The target is baseplate assembly protein W from Gammaproteobacteria: MKTGTNRDTGAAIGGIPYLRQRLYDVINTPLGSLVGRRDFGSRFYELVDRNVDARFHMEAYIRLSDAINNPANGLEDFRLSEMVVEREGPAHFSITIIGSTAEGETVEMDGIIYG

The starting binder is a nanobody (VHH): EVQLLESGGGEVQPGGSLRLSCAASGFTISTSYLSWYRQAPGKQREWVSVITKSGNTLYAESVKGRFTISRDNAKNTLYLQMSSLRAEDTAVYYCVRRVRDYSGGGVNFFDYWGQGTLVTVKP

Predicted complex (target, then binder):
Amino acid sequence: MKTGTNRDTGAAIGGIPYLRQRLYDVINTPLGSLVGRRDFGSRFYELVDRNVDARFHMEAYIRLSDAINNPANGLEDFRLSEMVVEREGPAHFSITIIGSTAEGETVEMDGIIYG
Amino acid sequence: EVQLLESGGGEVQPGGSLRLSCAASGFTISTSYLSWYRQAPGKQREWVSVITKSGNTLYAESVKGRFTISRDNAKNTLYLQMSSLRAEDTAVYYCVRRVRDYSGGGVNFFDYWGQGTLVTVKP
């Protein structure tokens, strides 16, 4: 499992908590927006103006899957299985993500917020 | 005080059915992320199912098509309907409420766990 620093406390963080933090950062960072790290992030921002319907969910899945498979995002320790996106405001989504770690552990990560 | 009380476990033959209940107090289940987890003897806890605040449901692959999560807001109770039970489903089943805090971009959350109810599928 990868390790790093908890954004809120500065303490060491690893395992599933660190995976949640990394996913949050990738989802919320527009691809191309970081100077020096233009290949980091996702295209999730493209969904902000759309209705949440079946096509929206498919396009959200594709964008998250692309981001997870992008080596620059450092998410090779995770495999996506399912996701649900729920609109919580004009530019805010709540995301529930189901997948597995490289060790095969199934993980459920609810409450990842875009916006 | 937040409490989660599971019930409905017991012995059942393979192919049988059980309905687990989780009576909640100290919070309103209709606005919560609620999950079922299970732990077989000698194994790590394993996620089984989740119902989101909006009522969307997701299932672990091992139980998909056999288990149904639901809630009754009037009774403030979460359910897990289990059918086509197999020996591998033998475990203590836990009702779990996750309180998340993503304000400020953090990943902090707190889990409240029930005491569990034992399901035994006999050969």

The site spans target strands, where acidic Glu82, Glu86, Glu88, Glu108 and Asp110 accompany hydrophobic Val84, Ile98 and Ile113, and a helix bearing Arg20, Gln21 and Tyr24. The nanobody meets the strands with its framework and its CDR1 and CDR2 loops, while CDR3 reaches both strands and helix.

Numbering is sequential along each chain and follows no antibody scheme. Every change is in the binder, and each mutant is built on and compared with the incumbent, the best design so far. All structures and effects come from computation, not from experiment.

## Mutant 1: positions 33 and 35

What happens when CDR1 takes two charges, through Tyr33 to Arg and Ser35 to Glu?

Result: The mutant is predicted to bind far worse. Tyr33 hydrogen-bonds to target Ser94 and rests on target Asp110, while Ser35 just reaches target Glu108. Glu35 might repel that carboxylate, but the mutant cannot be placed reliably, and neither change can be blamed alone.

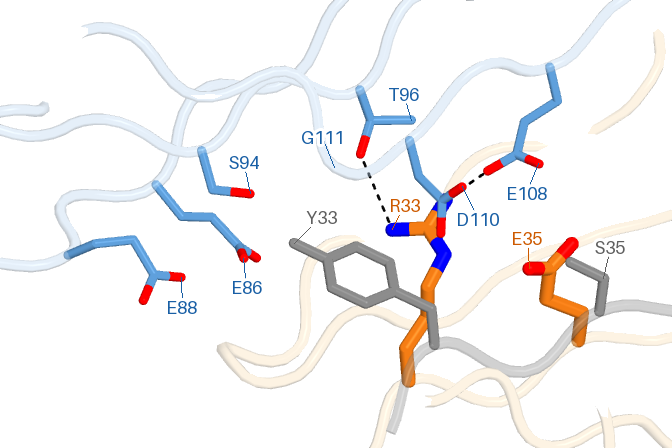
Tyr33 to Arg and Ser35 to Glu, with old side chains in gray, new ones in orange, and target residues including Ser94, Glu108 and Asp110 in blue. The close-ups each come from a single predicted structure, whose polar contacts are dashed; the discussion ignores those that don't recur across predictions.

## Mutant 2: position 35

How does an uncharged replacement, Ser35 to Ile, fare by itself?

Result: It ranks far lower than the start. Although serine only grazes target Glu108, isoleucine leaves the binding mode uncertain. A branched hydrocarbon may be too bulky here, or a poor neighbour for a carboxylate that needs polar partners.

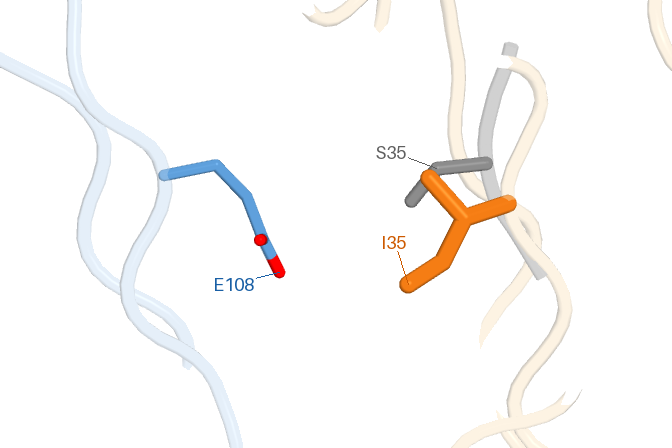
Ser35 to Ile beside target Glu108.

## Mutant 3: positions 52 and 58

In CDR2, what follows from Thr52 to His with Leu58 to Asn?

Result: The predicted effect is strongly negative. Thr52 hydrogen-bonds to target Glu86, and Leu58 lies across target Val84, Thr96 and Ile98. No dependable complex emerges, but the larger histidine could upset the bond, and polar asparagine seems ill suited to that largely hydrophobic patch.

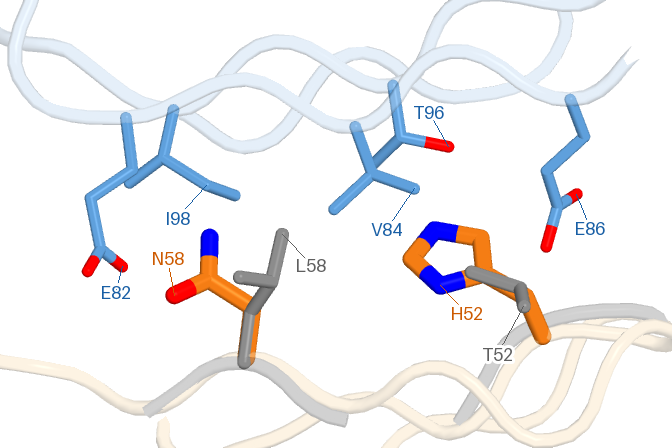
Thr52 to His and Leu58 to Asn, laid onto the incumbent's pose, with target Val84, Glu86, Thr96 and Ile98.

## Mutant 4: positions 33 and 105

What do two serines bring, from Tyr33 to Ser in CDR1 and Gly105 to Ser in CDR3?

Result: The mutant outperforms the start in silico and becomes the incumbent. Ser33 still touches target Asp110 but lacks tyrosine's bond to target Ser94, and binder Val50 comes off target Glu108. Gly105 only brushes target Tyr24, whereas Ser105 hydrogen-bonds through its backbone to target Asp8 and Tyr24, and through its hydroxyl to the same aspartate. These bonds may outweigh the losses, though either change could be responsible.

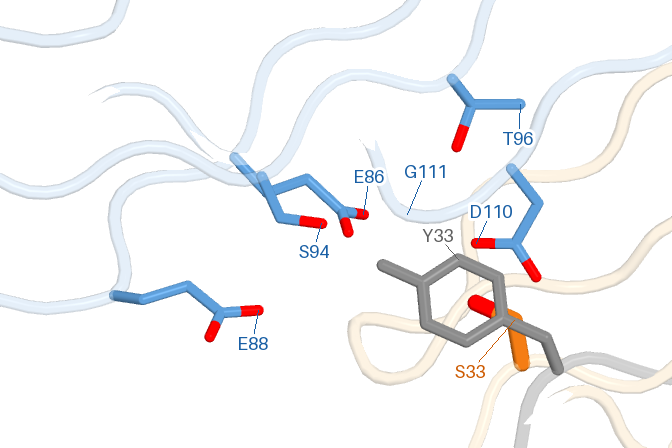
Tyr33 to Ser among target residues including Ser94 and Asp110.

## Mutant 5: position 58

How does a larger hydrophobic side chain do in CDR2, with Leu58 to Trp?

Result: It underperforms the incumbent in silico by a wide margin. Leu58 fits against target Glu82, Val84 and Ile98. With tryptophan the model finds no trustworthy placement, which suggests that the indole ring is too large for this spot.

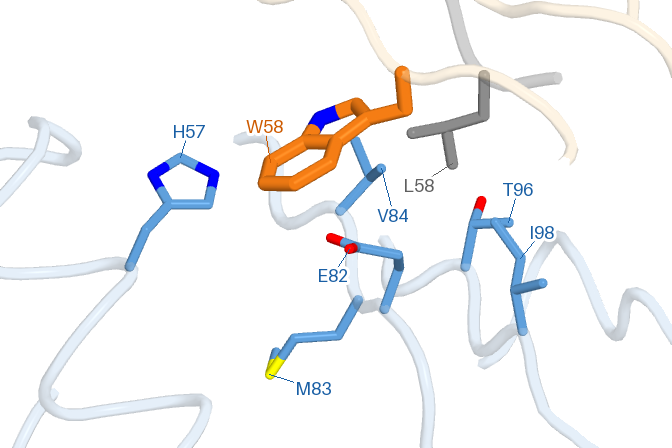
Leu58 to Trp near target Glu82, Val84 and Ile98.

## Mutant 6: positions 54 and 102

What comes of Ser54 to Gly in CDR2 together with Tyr102 to Met in CDR3?

Result: The mutant is predicted to bind better, and both changes are carried forward. Gly54 uses its backbone to hydrogen-bond to target Glu86, replacing serine's side-chain bond, while binder positions 52 and 54 stop pressing against that glutamate. Position 102 has no lasting target contact either way. Glycine may let the loop turn more easily, but the contacts do not clearly explain the gain.

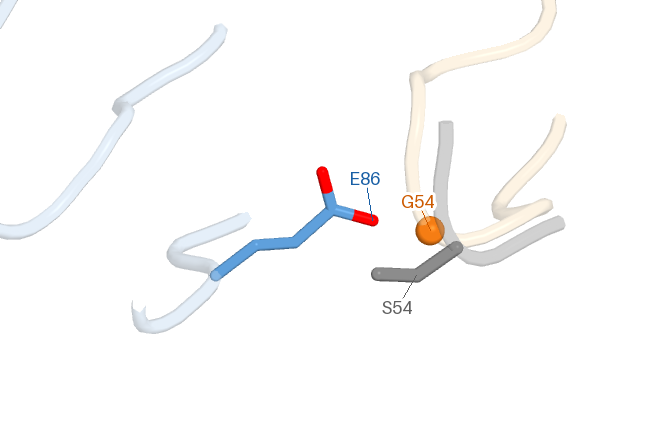
Ser54 to Gly beside target Glu86.

## Mutant 7: positions 33 and 59

Where do Ser33 to Asn in CDR1 and Tyr59 to Met in CDR2 leave the design?

Result: It ranks about the same, so the incumbent stays. Asn33 rests on target Asp110 as serine does, and Met59, like tyrosine, hardly reaches target Glu82. Binder Leu58 gains contact with that glutamate, to no evident benefit.

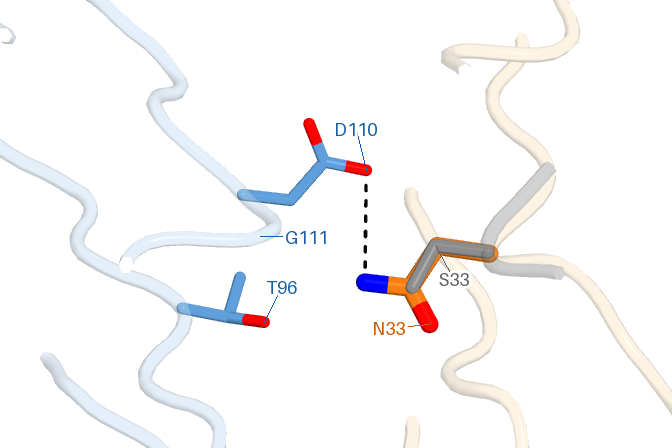
Ser33 to Asn with target Thr96, Asp110 and Gly111.

## Mutant 8: positions 52 and 58

What if CDR2 receives Thr52 to Glu and Leu58 to Gln?

Result: The mutant is predicted to bind far worse, and its position on the target is unresolved. Thr52 donates a hydrogen bond to target Glu86, which a glutamate would probably repel. Glutamine also puts a polar amide where Leu58 covers target Val84 and Ile98. Either could account for the drop.

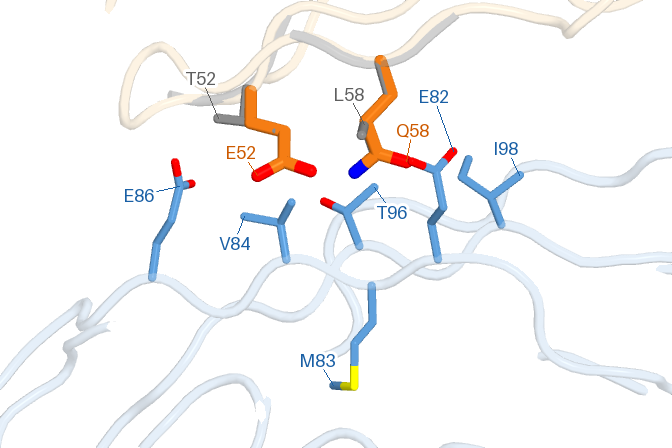
Leu58 to Gln and Thr52 to Glu, laid onto the incumbent's pose, near target Val84, Glu86 and Ile98.

## Mutant 9: positions 35 and 107

How does Ser35 to Glu fare alongside Val107 to Ala in CDR3?

Result: The pair ranks far lower and yields no convincing complex. Alanine would likely give up some of Val107's contact with target Arg7, Gln21 and Tyr24. Glu35 again brings an acid toward target Glu108, and all the replacements of Ser35 so far are consistent with a need for something small.

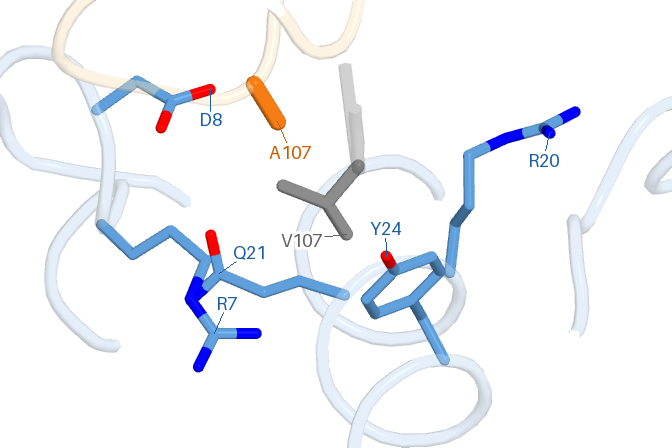
Val107 to Ala, laid onto the incumbent's pose, near target Arg7, Gln21 and Tyr24.

## Mutant 10: positions 53 and 55

What is the effect of Lys53 to Arg and Gly55 to Asp in CDR2?

Result: The predicted effect is neutral, and neither change is kept. Lys53's salt bridge to target Glu88 disappears, with Arg53 only skimming target Glu86. Position 55 stays at the fringe of the latter residue, which may be why an added acid is tolerated.

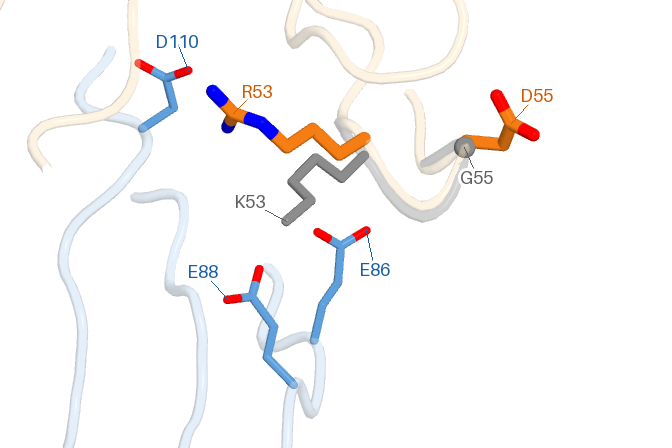
Lys53 to Arg and Gly55 to Asp with target Glu86, Glu88 and Asp110.

## Mutant 11: positions 58 and 100

What happens when Leu58 to Asn is paired with Arg100 to Tyr in CDR3?

Result: The mutant greatly underperforms in silico. Asn58 trades leucine's contact with target Val84 and Ile98 for hydrogen bonds to target Glu82 and the backbone of target Met83. Position 100 moves from target Ile113 to target Arg20. The whole binder shifts, taking its Trp47 off target Glu108 and breaking its Arg98 salt bridge to target Asp110. The new bonds apparently do not repay these losses.

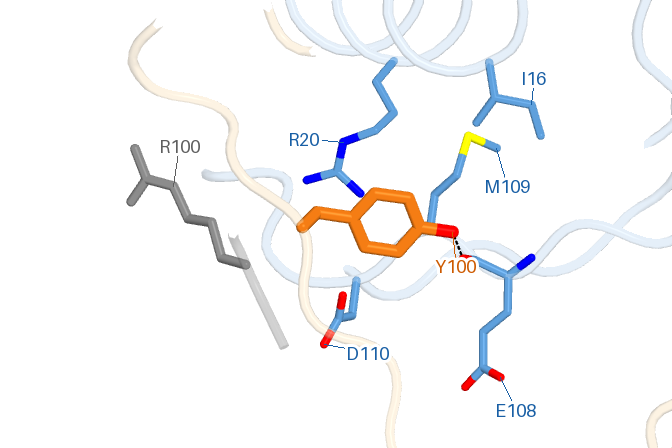
Arg100 to Tyr, with the incumbent laid onto the new pose, near target Arg20, Glu108 and Asp110.

## Mutant 12: position 58

How does the design respond to Leu58 to Pro alone?

Result: It is predicted to bind worse. Proline keeps contact with target Ile98 but not target Val84, and binder Tyr37 loses a hydrogen bond to target Glu108. The ring is probably too short to span the patch and may also strain the backbone.

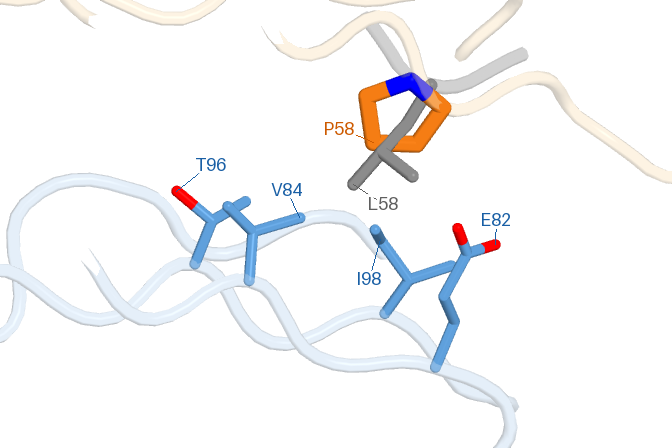
Leu58 to Pro with target Glu82, Val84, Thr96 and Ile98.

## Mutant 13: positions 58 and 109

What about Leu58 to Asn combined with Phe109 to Tyr in CDR3?

Result: The predicted effect is negative. Asn58 again turns from target Val84 and Ile98 to target Glu82 and Met83. Tyr109 finds no steady partner, where Phe109 lies against target Arg20 and Gly111. The binder shifts, and its Trp47 leaves target Thr106 and Glu108. The resemblance to mutant 11 suggests that Leu58 helps hold the binder in register.

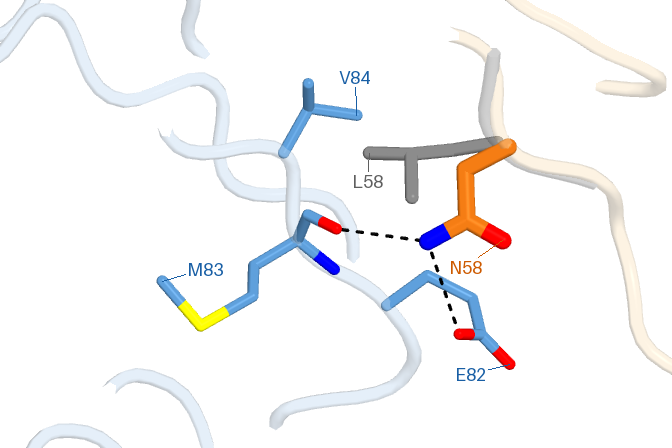
Leu58 to Asn, with the incumbent laid onto the new pose, beside target Glu82, Met83 and Val84.

## Mutant 14: position 109

What does exchanging a ring for a flexible chain do, in Phe109 to Met?

Result: The mutant ranks higher and becomes the incumbent. Met109 settles on target Asp110 instead of target Arg20 and Gly111. Binder Gly104 gains a backbone-to-backbone hydrogen bond with target Ile113, and binder Ser105 exchanges its contacts with target Arg7 and Asp8 for a bond from its backbone to target Arg20. Binder Leu58 also picks up target Glu82. This single change earns the credit, perhaps because methionine lets CDR3 rearrange.

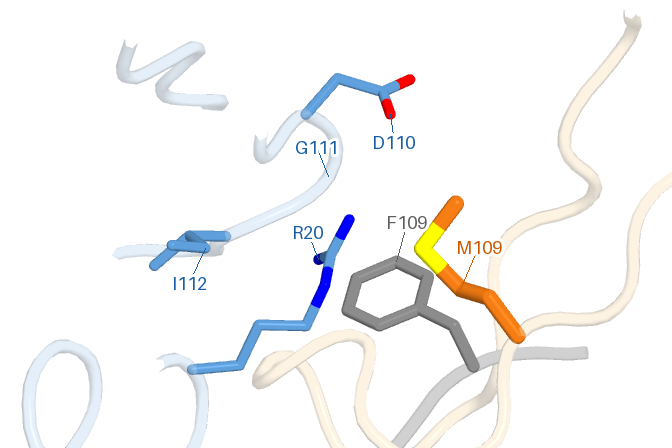
Phe109 to Met with target Arg20, Asp110, Gly111 and Ile112.

## Mutant 15: positions 104 and 109

Within CDR3, what follows from Gly104 to Tyr and Met109 to Phe?

Result: The mutant underperforms in silico. Tyr104 loses the backbone bond to target Ile113 and merely grazes target Arg7 and Asp8, while Phe109 leaves target Asp110 for target Pro17 and Arg20. Binder Arg100 loses its bonds to target Glu88 and Ser94, although hydrogen bonds form elsewhere. Undoing Met109 could explain the decline without any harm from tyrosine.

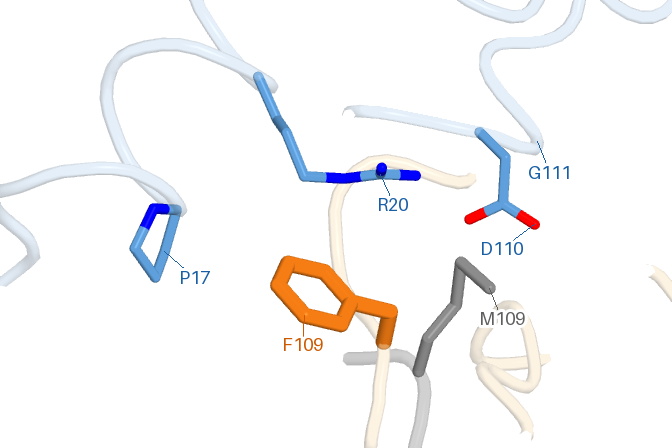
Met109 to Phe with target Pro17, Arg20, Asp110 and Gly111.

## Mutant 16: positions 56 and 109

How does Met109 to Phe do with Asn56 to Ser in CDR2?

Result: The pair is predicted to bind worse. Ser56 preserves asparagine's contact with target Val84 and its hydrogen bond to target Glu86. Phe109 returns to target Arg20, and binder Ser35, Arg100 and Gly104 lose hydrogen bonds to target Glu108, Ser94 and Ile113, respectively. Given mutant 14, phenylalanine is the likelier cause.

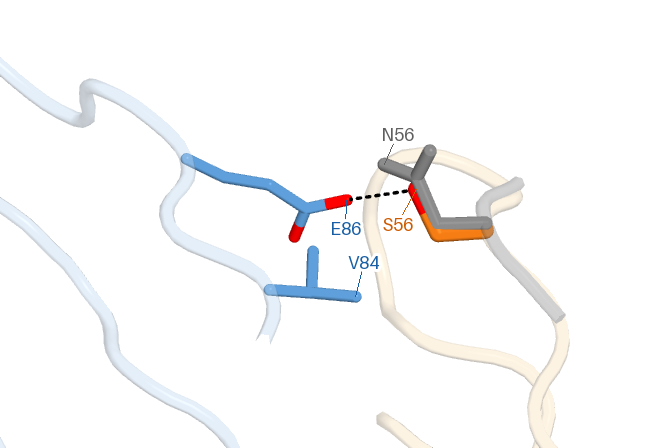
Asn56 to Ser beside target Val84 and Glu86.

## Mutant 17: positions 98 and 104

What do Arg98 to Pro and Gly104 to Leu do in CDR3?

Result: The mutant ranks lower. Proline removes a positive charge near target Arg20 but also Arg98's salt bridges to target Glu108 and Asp110, and only leans on the latter. Leu104 meets target Tyr24 without the backbone bond to target Ile113. The bridges may be worth more than the relief from repulsion, though either change could distort the loop.

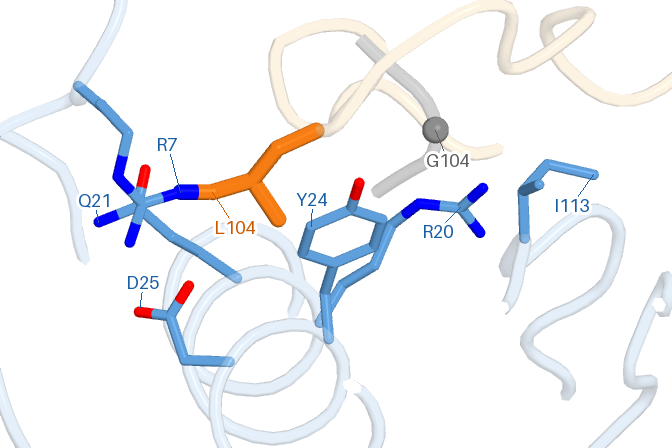
Gly104 to Leu near target Arg20, Tyr24 and Ile113.

## Mutant 18: positions 50 and 55

What comes of Val50 to Ala with Gly55 to Asp in CDR2?

Result: The mutant performs about equally in silico, and the incumbent stays. Ala50 keeps little of valine's contact with target Glu108, and Asp55 remains marginal to target Glu86. Binder Lys53 replaces binder Arg100 in bridging to target Glu88, and binder Leu58 gains target Thr96. Such gains may offset the losses, which include the bond from binder Gly104 to target Ile113.

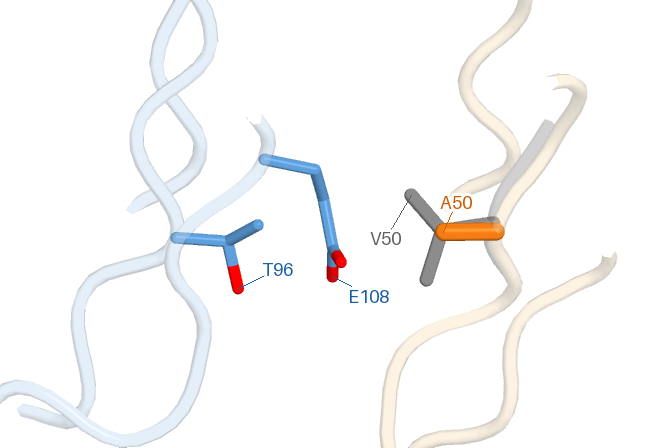
Val50 to Ala with target Thr96 and Glu108.

## The best design and what the target wants

Mutant 14 is the best overall: EVQLLESGGGEVQPGGSLRLSCAASGFTISTSSLSWYRQAPGKQREWVSVITKGGNTLYAESVKGRFTISRDNAKNTLYLQMSSLRAEDTAVYYCVRRVRDMSGSGVNMFDYWGQGTLVTVKP

It carries Tyr33 to Ser, Ser54 to Gly, Tyr102 to Met, Gly105 to Ser and Phe109 to Met. It is predicted to bind far better than the start, with moderate confidence in the modelled interface.

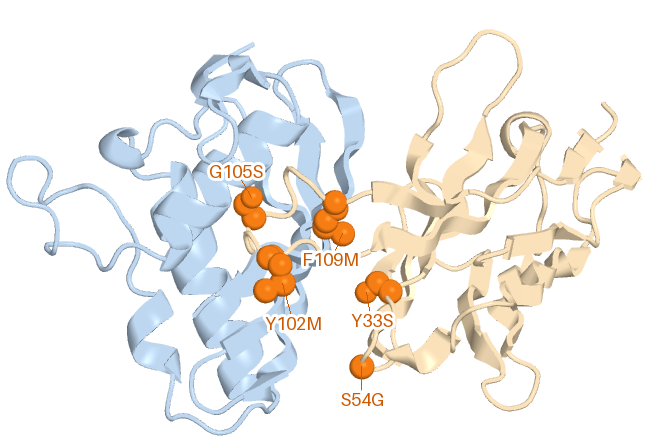
The whole final complex, with the target in pale blue, the binder in pale orange and side chains that differ from the start as orange spheres.

On the target's strands, the predictions favor a medium-sized aliphatic side chain at binder position 58, with leucine covering target Val84 and Ile98 and framework Trp47 alongside. The acids around this patch suit hydrogen-bond donors and positive charges. Binder Thr52, Asn56 and the Gly54 backbone engage target Glu86, and binder Ser35 and Tyr37 engage target Glu108. Salt bridges join binder Lys64 to target Glu82, binder Arg98 to target Glu108 and Asp110, and binder Arg100 to target Glu88. Most of these roles are inferred from contacts or paired changes.

Further along CDR3, the predictions favor flexible methionine over phenylalanine at 109. The best design also has small residues at 103 to 105, whose backbones bond to target Tyr24, Ile113 and Arg20, with its Val107 against the helix and its Asn108 bonding to target Asn6 and Asp8.

The predictions argue against bulk at binder position 35, against tryptophan or proline at 58, and probably against polar amides there too. Larger or acidic residues at 52 and the loss of either Arg98 or Arg100 appear only in lower-ranking pairs, so they also call for caution.